# Designing a minibinder against YbeY

A surface crowded with lysine and arginine poses a chemical problem: its side chains are charged at the tip but greasy along the stem, so a partner must balance charge pairing against close packing. Such a surface, formed largely by a strand and a helix, was the site here on the rRNA maturation RNase YbeY from Candidatus Berkelbacteria. All structures and changes in binding were computed, and none was checked by measurement.

Target sequence, possibly a single domain of the protein: MGCVKNCKRKTFVIRLKNLSTIKLDEKILYRFSKQIIDKSYHVEIIFVNKKKIKILNQKYRNLNQETDILTFTDEKKDSLHQIIICPEIAEKNSHQYNNNFEKELELLIFHGLQHIIGKHHL

Starting binder, 64 residues: QKLGDNIARIDVDLGGRARLRAPGEDPRENVTRDFNTEDAAEDFALDTFRNPVIEVTEAEPPPQ

The predicted pose of the binder on its target:
Amino acid sequence: MGCVKNCKRKTFVIRLKNLSTIKLDEKILYRFSKQIIDKSYHVEIIFVNKKKIKILNQKYRNLNQETDILTFTDEKKDSLHQIIICPEIAEKNSHQYNNNFEKELELLIFHGLQHIIGKHHL
Amino acid sequence: QKLGDNIARIDVDLGGRARLRAPGEDPRENVTRDFNTEDAAEDFALDTFRNPVIEVTEAEPPPQ
Repeated sequence: MGCVKNCKRKTFVIRLKNLSTIKLDEKILYRFSKQIIDKSYHVEIIFVNKKKIKILNQKYRNLNQETDILTFTDEKKDSLHQIIICPEIAEKNSHQYNNNFEKELELLIFHGLQHIIGKHHL
Repeated sequence: QKLGDNIARIDVDLGGRARLRAPGEDPRENVTRDFNTEDAAEDFALDTFRNPVIEVTEAEPPPQ
């Protein structure tokens, strides 16, 4: 297996990093994320507990409260873009919105990825 | 049980076949595995490693 000399190659990176205590279906979430991103993005999606996301929300948005998602991106497309999700809050919200937990996580991932893609109009 | 955090590097050729390079049982030695599809290589990485960084490089056909 090899690349013909002078062929153009595209590289993308996806990492799912579960730092929460909630079990996640990594294959489903990876495949969903891959369907949404342009194959030029480097994306890390990190799942954290409520305590951690509250700390991050305070530090970066100056809000002393829980949130279900935070997105960190910049102007450079090839930078590492990060989406931070609290699956505990996603689970709580799934009951409020009458969605199952998996669909709620996919909704959050979709919104985070769309935010990243929308900032890099091509 | 899954191996630790690792980078799984997947090269996909123009025919859609994939070659995965990642550490094996000896973390100093990369092992190469071939798969019929990109999805199969990605599934193997997700099954094998904890929190893998999945880096996929795809060949693009020349512009027409």

The binder laid its fourth strand alongside the target's strand and its helix against the target's helix. Each round made one or more substitutions in the parent sequence, the best design up to that point, which was replaced only when a variant improved on it.

## Round 1: E38F

Binder Glu38, in the helix, formed a salt bridge with target Lys34. Phenylalanine here was predicted to diminish binding greatly. No reliable bound structure emerged, so new contacts could not be assigned, but the loss of a charge partner for Lys34 was a plausible cause.

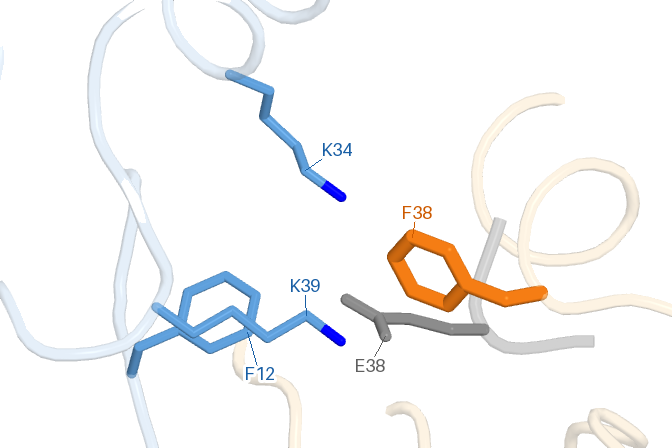
E38F near target Phe12, Lys34 and Lys39, with the old side chain gray, the new one orange and target residues blue. Each close-up shows one of several predicted models, with close polar atoms joined by dashes; the text counts only contacts that most of the models share.

## Round 2: E58R

In the binder's fourth strand, Glu58 made a backbone hydrogen bond with target Lys10 and a salt bridge with target Lys39. The charge reversal was predicted to boost binding, and it entered the parent sequence. Arg58 kept the backbone bond, lay against target Phe12 and paired with target Asp38, while binder Pro63 reached target Lys8. These gains may have offset the nearby positive charge of target Lys34.

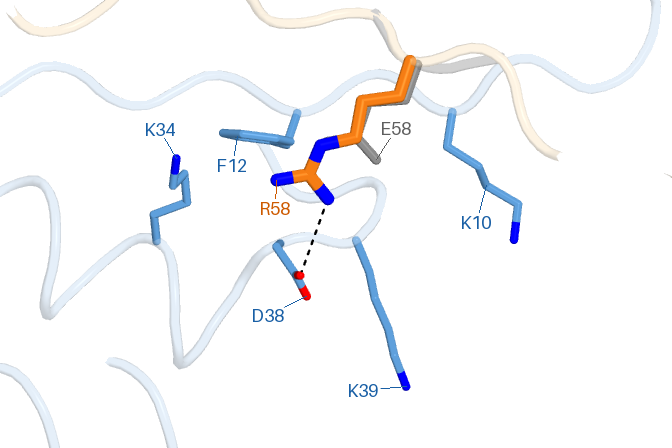
E58R with target Lys10, Phe12, Lys34, Asp38 and Lys39.

## Round 3: E42F

Glu42, in the binder's helix, hydrogen-bonded to target Tyr30 and paired with target Lys34. Replacing it with phenylalanine was predicted to diminish binding. The ring touched target Ile14, Tyr30 and Lys34, but binder Asp39 lost its salt bridge to target Arg31. Added nonpolar contact apparently could not repay the lost charge pairing.

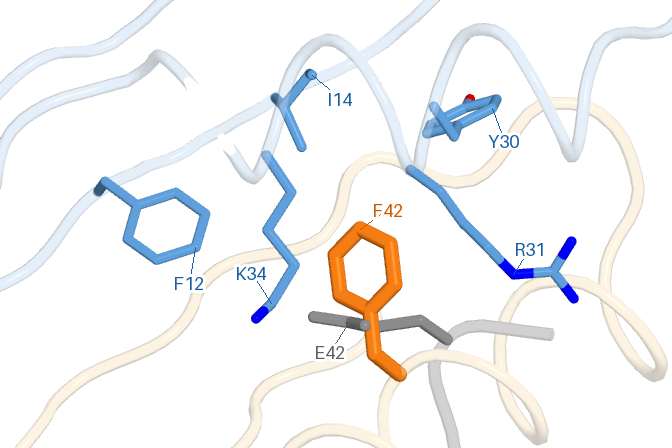
E42F among target Phe12, Ile14, Tyr30, Arg31 and Lys34.

## Round 4: R58K

Binder Arg58, which contacted target Lys10, Phe12 and Asp38, became lysine. Predicted binding was essentially unchanged, and arginine stayed. Lys58 retained only the backbone bond to Lys10, suggesting that arginine's particular side-chain contacts were dispensable and did not fully explain its earlier gain.

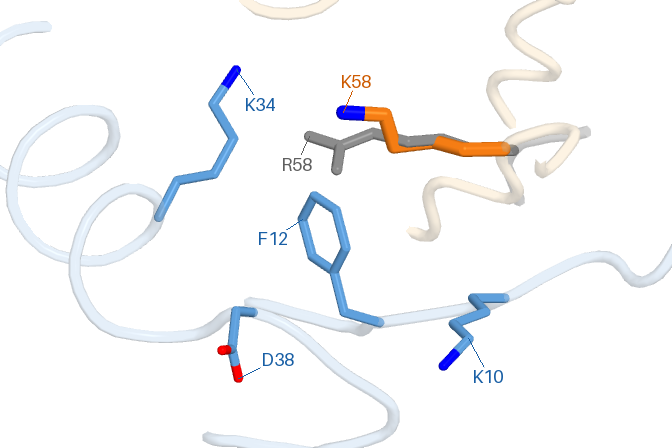
R58K with target Lys10, Phe12, Lys34 and Asp38.

## Round 5: V53I

Val53, in the binder's fourth strand, rested against target Arg15. Isoleucine left predicted binding about the same and was not kept. It touched the same arginine, as might be expected of another branched, strand-friendly residue. Binder Arg58 lost its bridge to target Asp38 at no evident net cost.

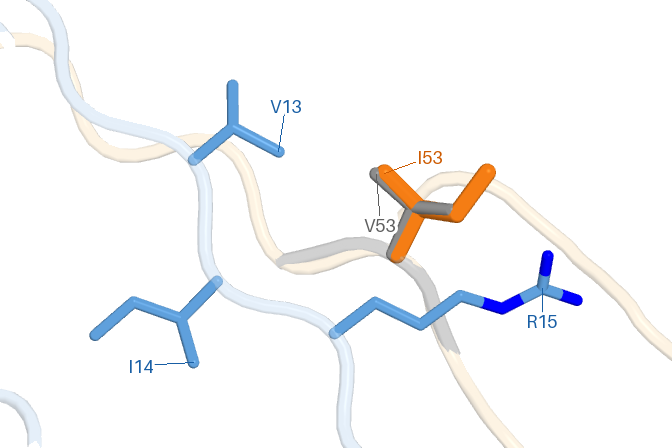
V53I beside target Val13, Ile14 and Arg15.

## Round 6: D5E, G24A and V53I

In the parent sequence, binder loop residues Asp5 and Gly24 had no stable target contact, while Val53 touched target Arg15. Together, the three substitutions were predicted to boost binding, and all were carried forward. Glu5 formed a salt bridge with Arg15, Ile53 lay against it, and Ala24 made no lasting contact. Glutamate's longer reach may have helped, but only V53I had been tried alone, so no single substitution could be credited.

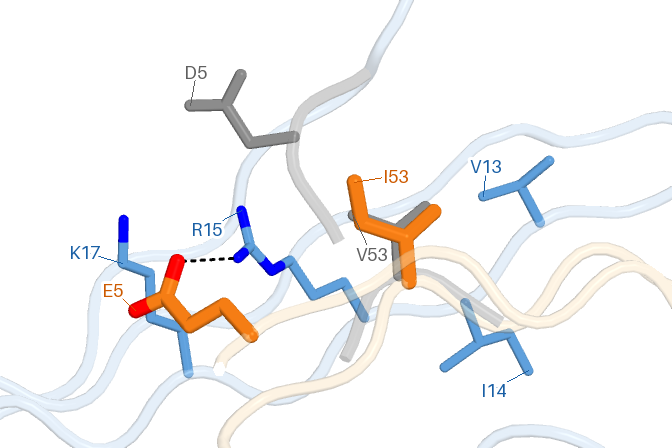
V53I and D5E with target Val13, Ile14, Arg15 and Lys17.

## Round 7: D39Q, D43W and R58E

Binder helix residues Asp39 and Asp43 both paired with target Arg31, and Asp39 also with Lys34; Arg58 held the backbone bond to target Lys10. A large predicted loss of binding followed. Gln39 only grazed Arg31, Trp43 leaned on target Lys27, and Glu58 regained target Lys39. Removing Arg31's acidic partners probably hurt, although the reversal at position 58 may have contributed.

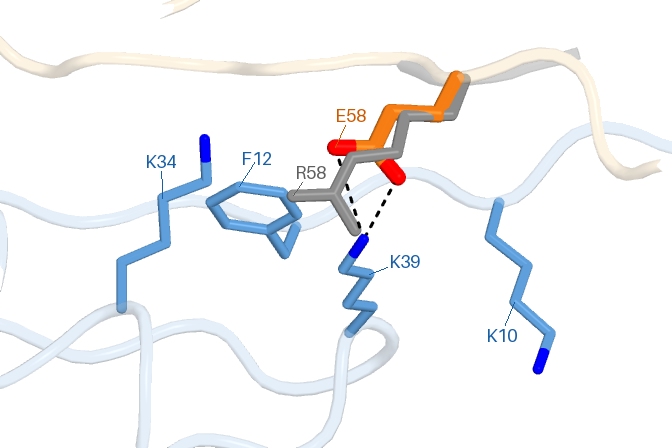
R58E with target Lys10, Phe12, Lys34 and Lys39.

## Round 8: N36D

Asn36, in a binder loop just before the helix, had no persistent contact with the target. Aspartate was predicted to boost binding and joined the parent sequence. It made no persistent contact either, so contacts did not explain the gain. Long-range attraction to the basic site, or stabilization of the helix's start, was possible.

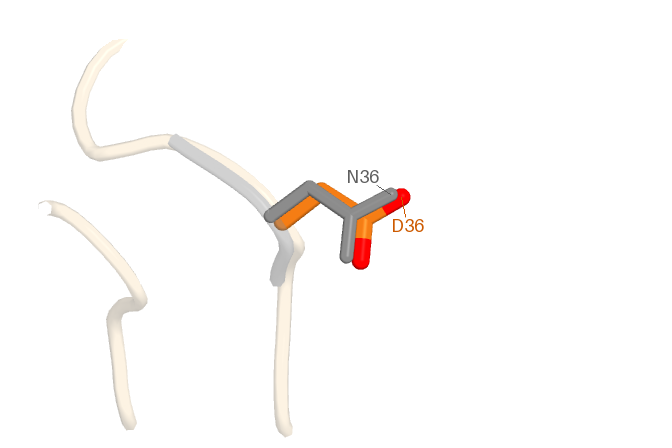
N36D, with no target residue close enough to be drawn.

## Round 9: E42Q

Binder Glu42, the partner of target Tyr30 and Lys34, was changed to its amide. This was predicted to diminish binding sharply, and the complex could not be modelled with confidence. Glutamine preserves size and can still hydrogen-bond, so this result, like E42F, pointed to a need for negative charge.

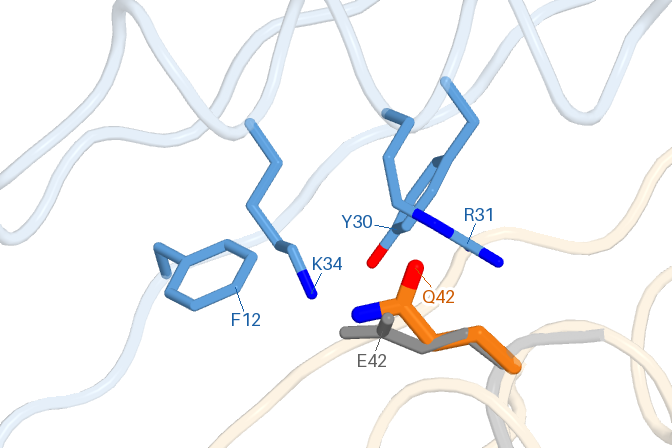
E42Q, with the variant laid onto the earlier design's pose, near target Phe12, Tyr30, Arg31 and Lys34.

## Round 10: D43E, P52V and I54L

Binder Asp43 contacted target Lys27 and Arg31. In the fourth strand, Pro52 only brushed the target, while Ile54 shared backbone hydrogen bonding with target Ile14 and touched Tyr30. The combination was predicted to diminish binding severely. No dependable pose was found; the strand's fit may have been disturbed, but the three effects could not be separated.

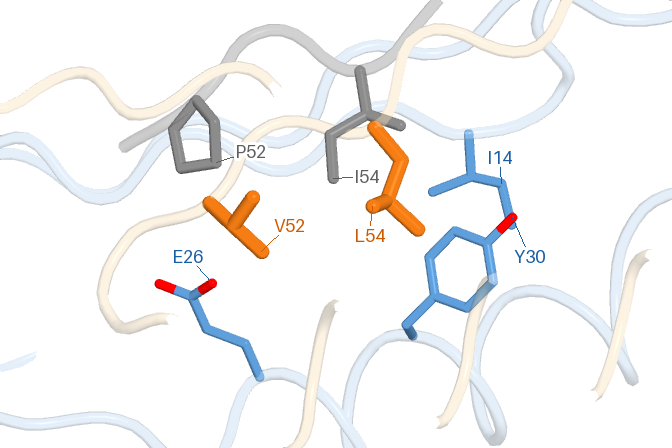
I54L and P52V with target Ile14, Glu26 and Tyr30.

## Round 11: T57I

Thr57, in the binder's fourth strand, lay against target Arg9 and hydrogen-bonded to target Thr11. With isoleucine, the prediction was for diminished binding. Ile57 kept the Arg9 contact but had no hydroxyl to offer Thr11, which was the likely cost.

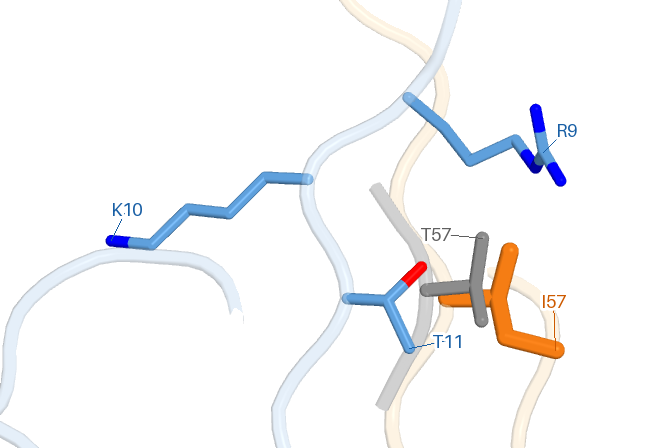
T57I beside target Arg9, Lys10 and Thr11.

## Round 12: K2A

Lys2, in the binder's opening loop, formed a salt bridge with target Glu26. Shortening it to alanine was predicted to diminish binding. Ala2 made no stable contact, and binder Leu46 also lost touch with Glu26. The lysine seemed to anchor this acidic spot in a basic surface.

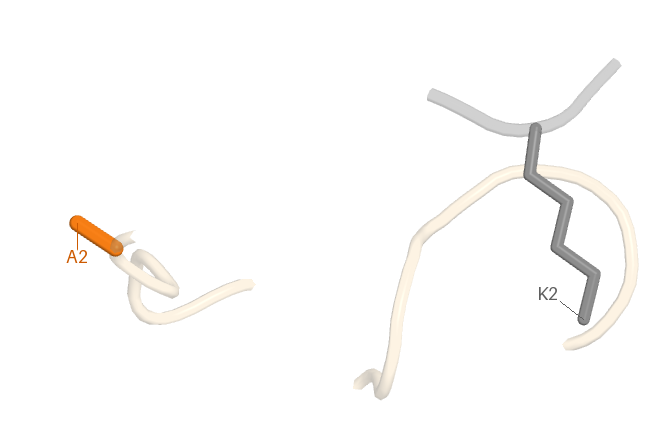
K2A, with the old binder laid onto the new pose and no target residue close enough to be drawn.

## Round 13: D11Y, D43E and N51Y

Binder Asp11, in the first strand, paired with target Arg9, and Asp43 with Arg31. Loop residue Asn51 contacted target Arg15, Lys17 and Asn18. These substitutions were jointly predicted to diminish binding. Glu43 preserved its contacts and Tyr51 added target Glu26, but Tyr11 let go of Arg9, and binder Lys2 and Glu5 lost their salt bridges. Those losses probably outweighed the extra packing, though no one substitution could be blamed.

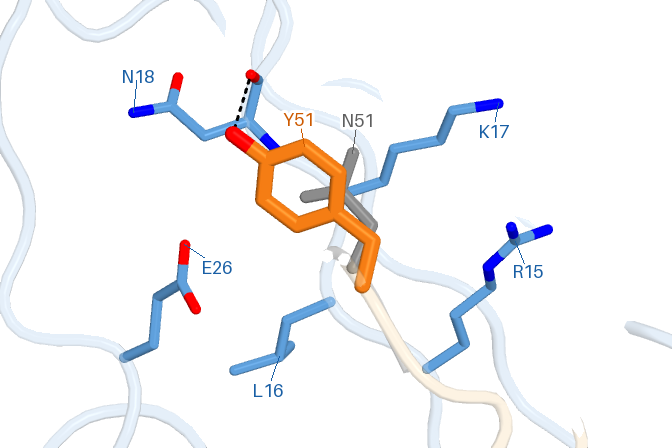
N51Y among target Arg15, Leu16, Lys17, Asn18 and Glu26.

## Round 14: L46Q

Leu46, in the binder's helix, nestled against target Glu26, Lys27 and Tyr30. Glutamine was predicted to diminish binding markedly. It touched only Lys27, and the salt bridges from binder Lys2 and Glu5 disappeared. A polar amide presumably fitted poorly against an aromatic ring and nonpolar side-chain stems.

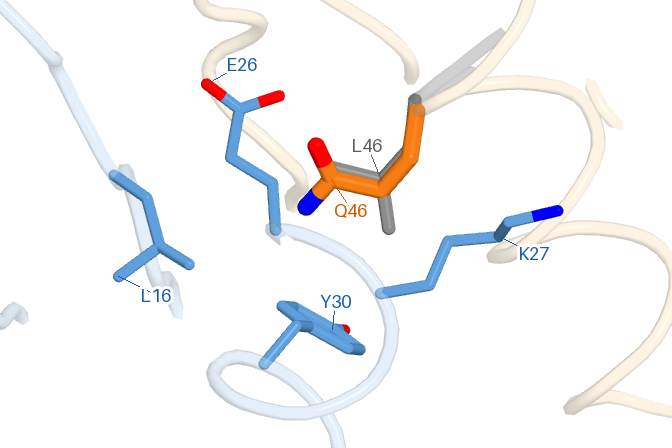
L46Q with target Leu16, Glu26, Lys27 and Tyr30.

## Round 15: L46V

The same binder leucine, seated against target Glu26, Lys27 and Tyr30, became valine. Predicted binding again fell steeply. Val46 touched the same residues, so the contacts alone did not explain the loss. Valine is shorter and less suited to helices, suggesting that shape mattered as well as nonpolar character.

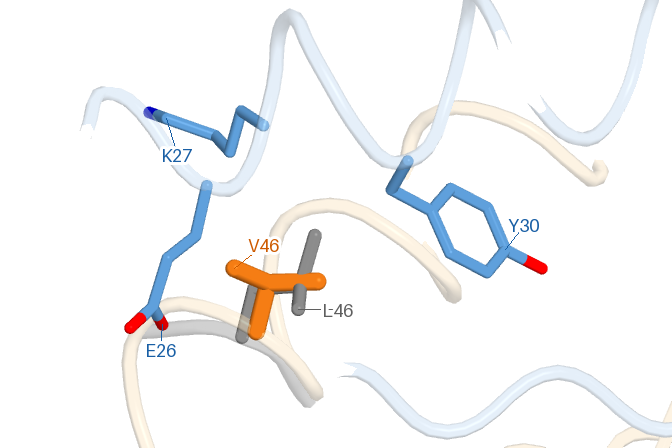
L46V with target Glu26, Lys27 and Tyr30.

## Round 16: K2L, D43A and I53V

Binder Lys2 paired with target Glu26, Asp43 paired with target Arg31, and Ile53 touched target Arg15. Changing all three was predicted to diminish binding greatly, leaving no trustworthy pose. The removed charges were likelier causes than I53V, since valine and isoleucine had earlier performed alike.

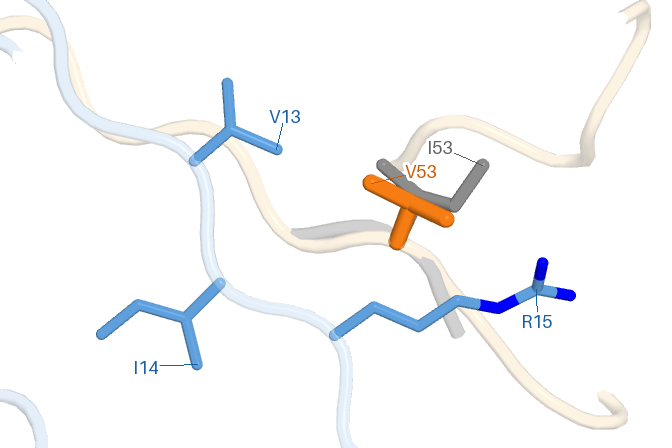
I53V, with the variant laid onto the earlier design's pose, beside target Val13, Ile14 and Arg15.

## Round 17: I54L, V56E and R58D

Binder Ile54, Val56 and Arg58 paired backbones with target Ile14, Phe12 and Lys10, respectively, while their side chains covered Tyr30 and Phe12. This set was predicted to diminish binding drastically. No convincing complex was obtained. Acids beside Phe12 and weaker strand propensity were possible causes, but neither was isolated.

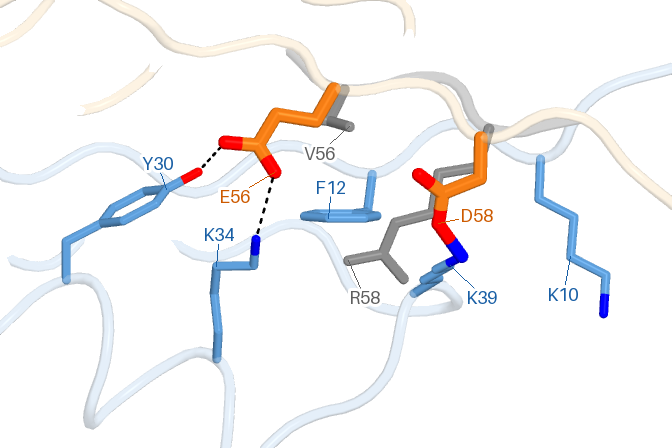
V56E and R58D with target Lys10, Phe12, Tyr30, Lys34 and Lys39.

## Round 18: K2P

Binder Lys2, the salt-bridge partner of target Glu26, became proline. Binding was predicted to diminish. As with alanine, position 2 lost its contact and binder Leu46 left Glu26, which suggested that the missing lysine mattered more than proline's rigidity.

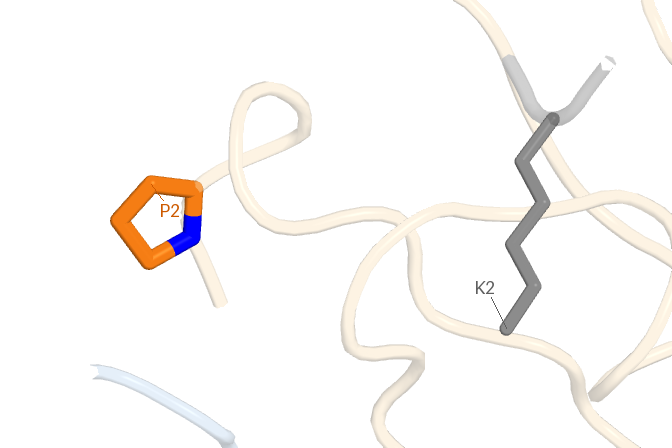
K2P, with the old binder laid onto the new pose and no target residue close enough to be drawn.

## The final design

The best design came from round 8 and carried D5E, G24A, N36D, V53I and E58R. It was predicted to bind far better than the starting binder, through a confidently modelled interface.

Final sequence: QKLGENIARIDVDLGGRARLRAPAEDPRENVTRDFDTEDAAEDFALDTFRNPIIEVTRAEPPPQ

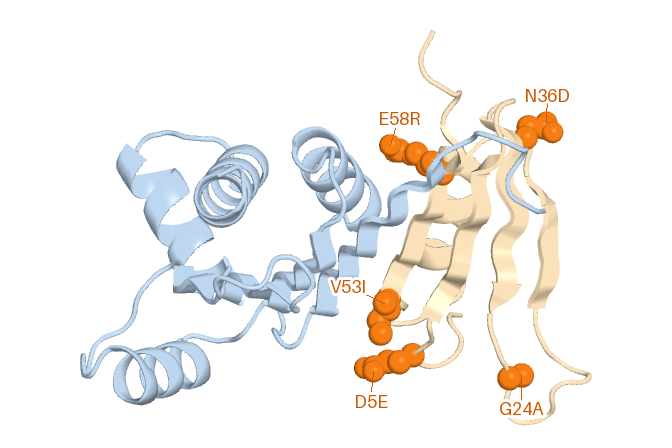
The whole final complex, with the target pale blue, the binder pale orange and side chains that differ from the start as orange spheres.

## What this target wants from a binder

The predictions favored an acidic binder helix facing target Lys27, Arg31 and Lys34. Glu38 and Glu42 had the clearest support, while Asp39 and Asp43 were changed only in combinations. Within that helix, position 46 needed leucine against target Tyr30, rather than glutamine or valine.

Along the paired strand, the models favored keeping branched, nonpolar Ile54 and Val56, though neither was tested alone, and the hydroxyl of Thr57. Position 53 accepted valine or isoleucine, and position 58 preferred arginine or lysine to glutamate. At the periphery, the favored binder residues were Lys2 for target Glu26, Asp36 before the helix and, less certainly, Glu5 for target Arg15.

The predictions argued against trading salt bridges for aromatic bulk, neutralizing the helix's glutamates, or assuming that a basic target wants acid at every position.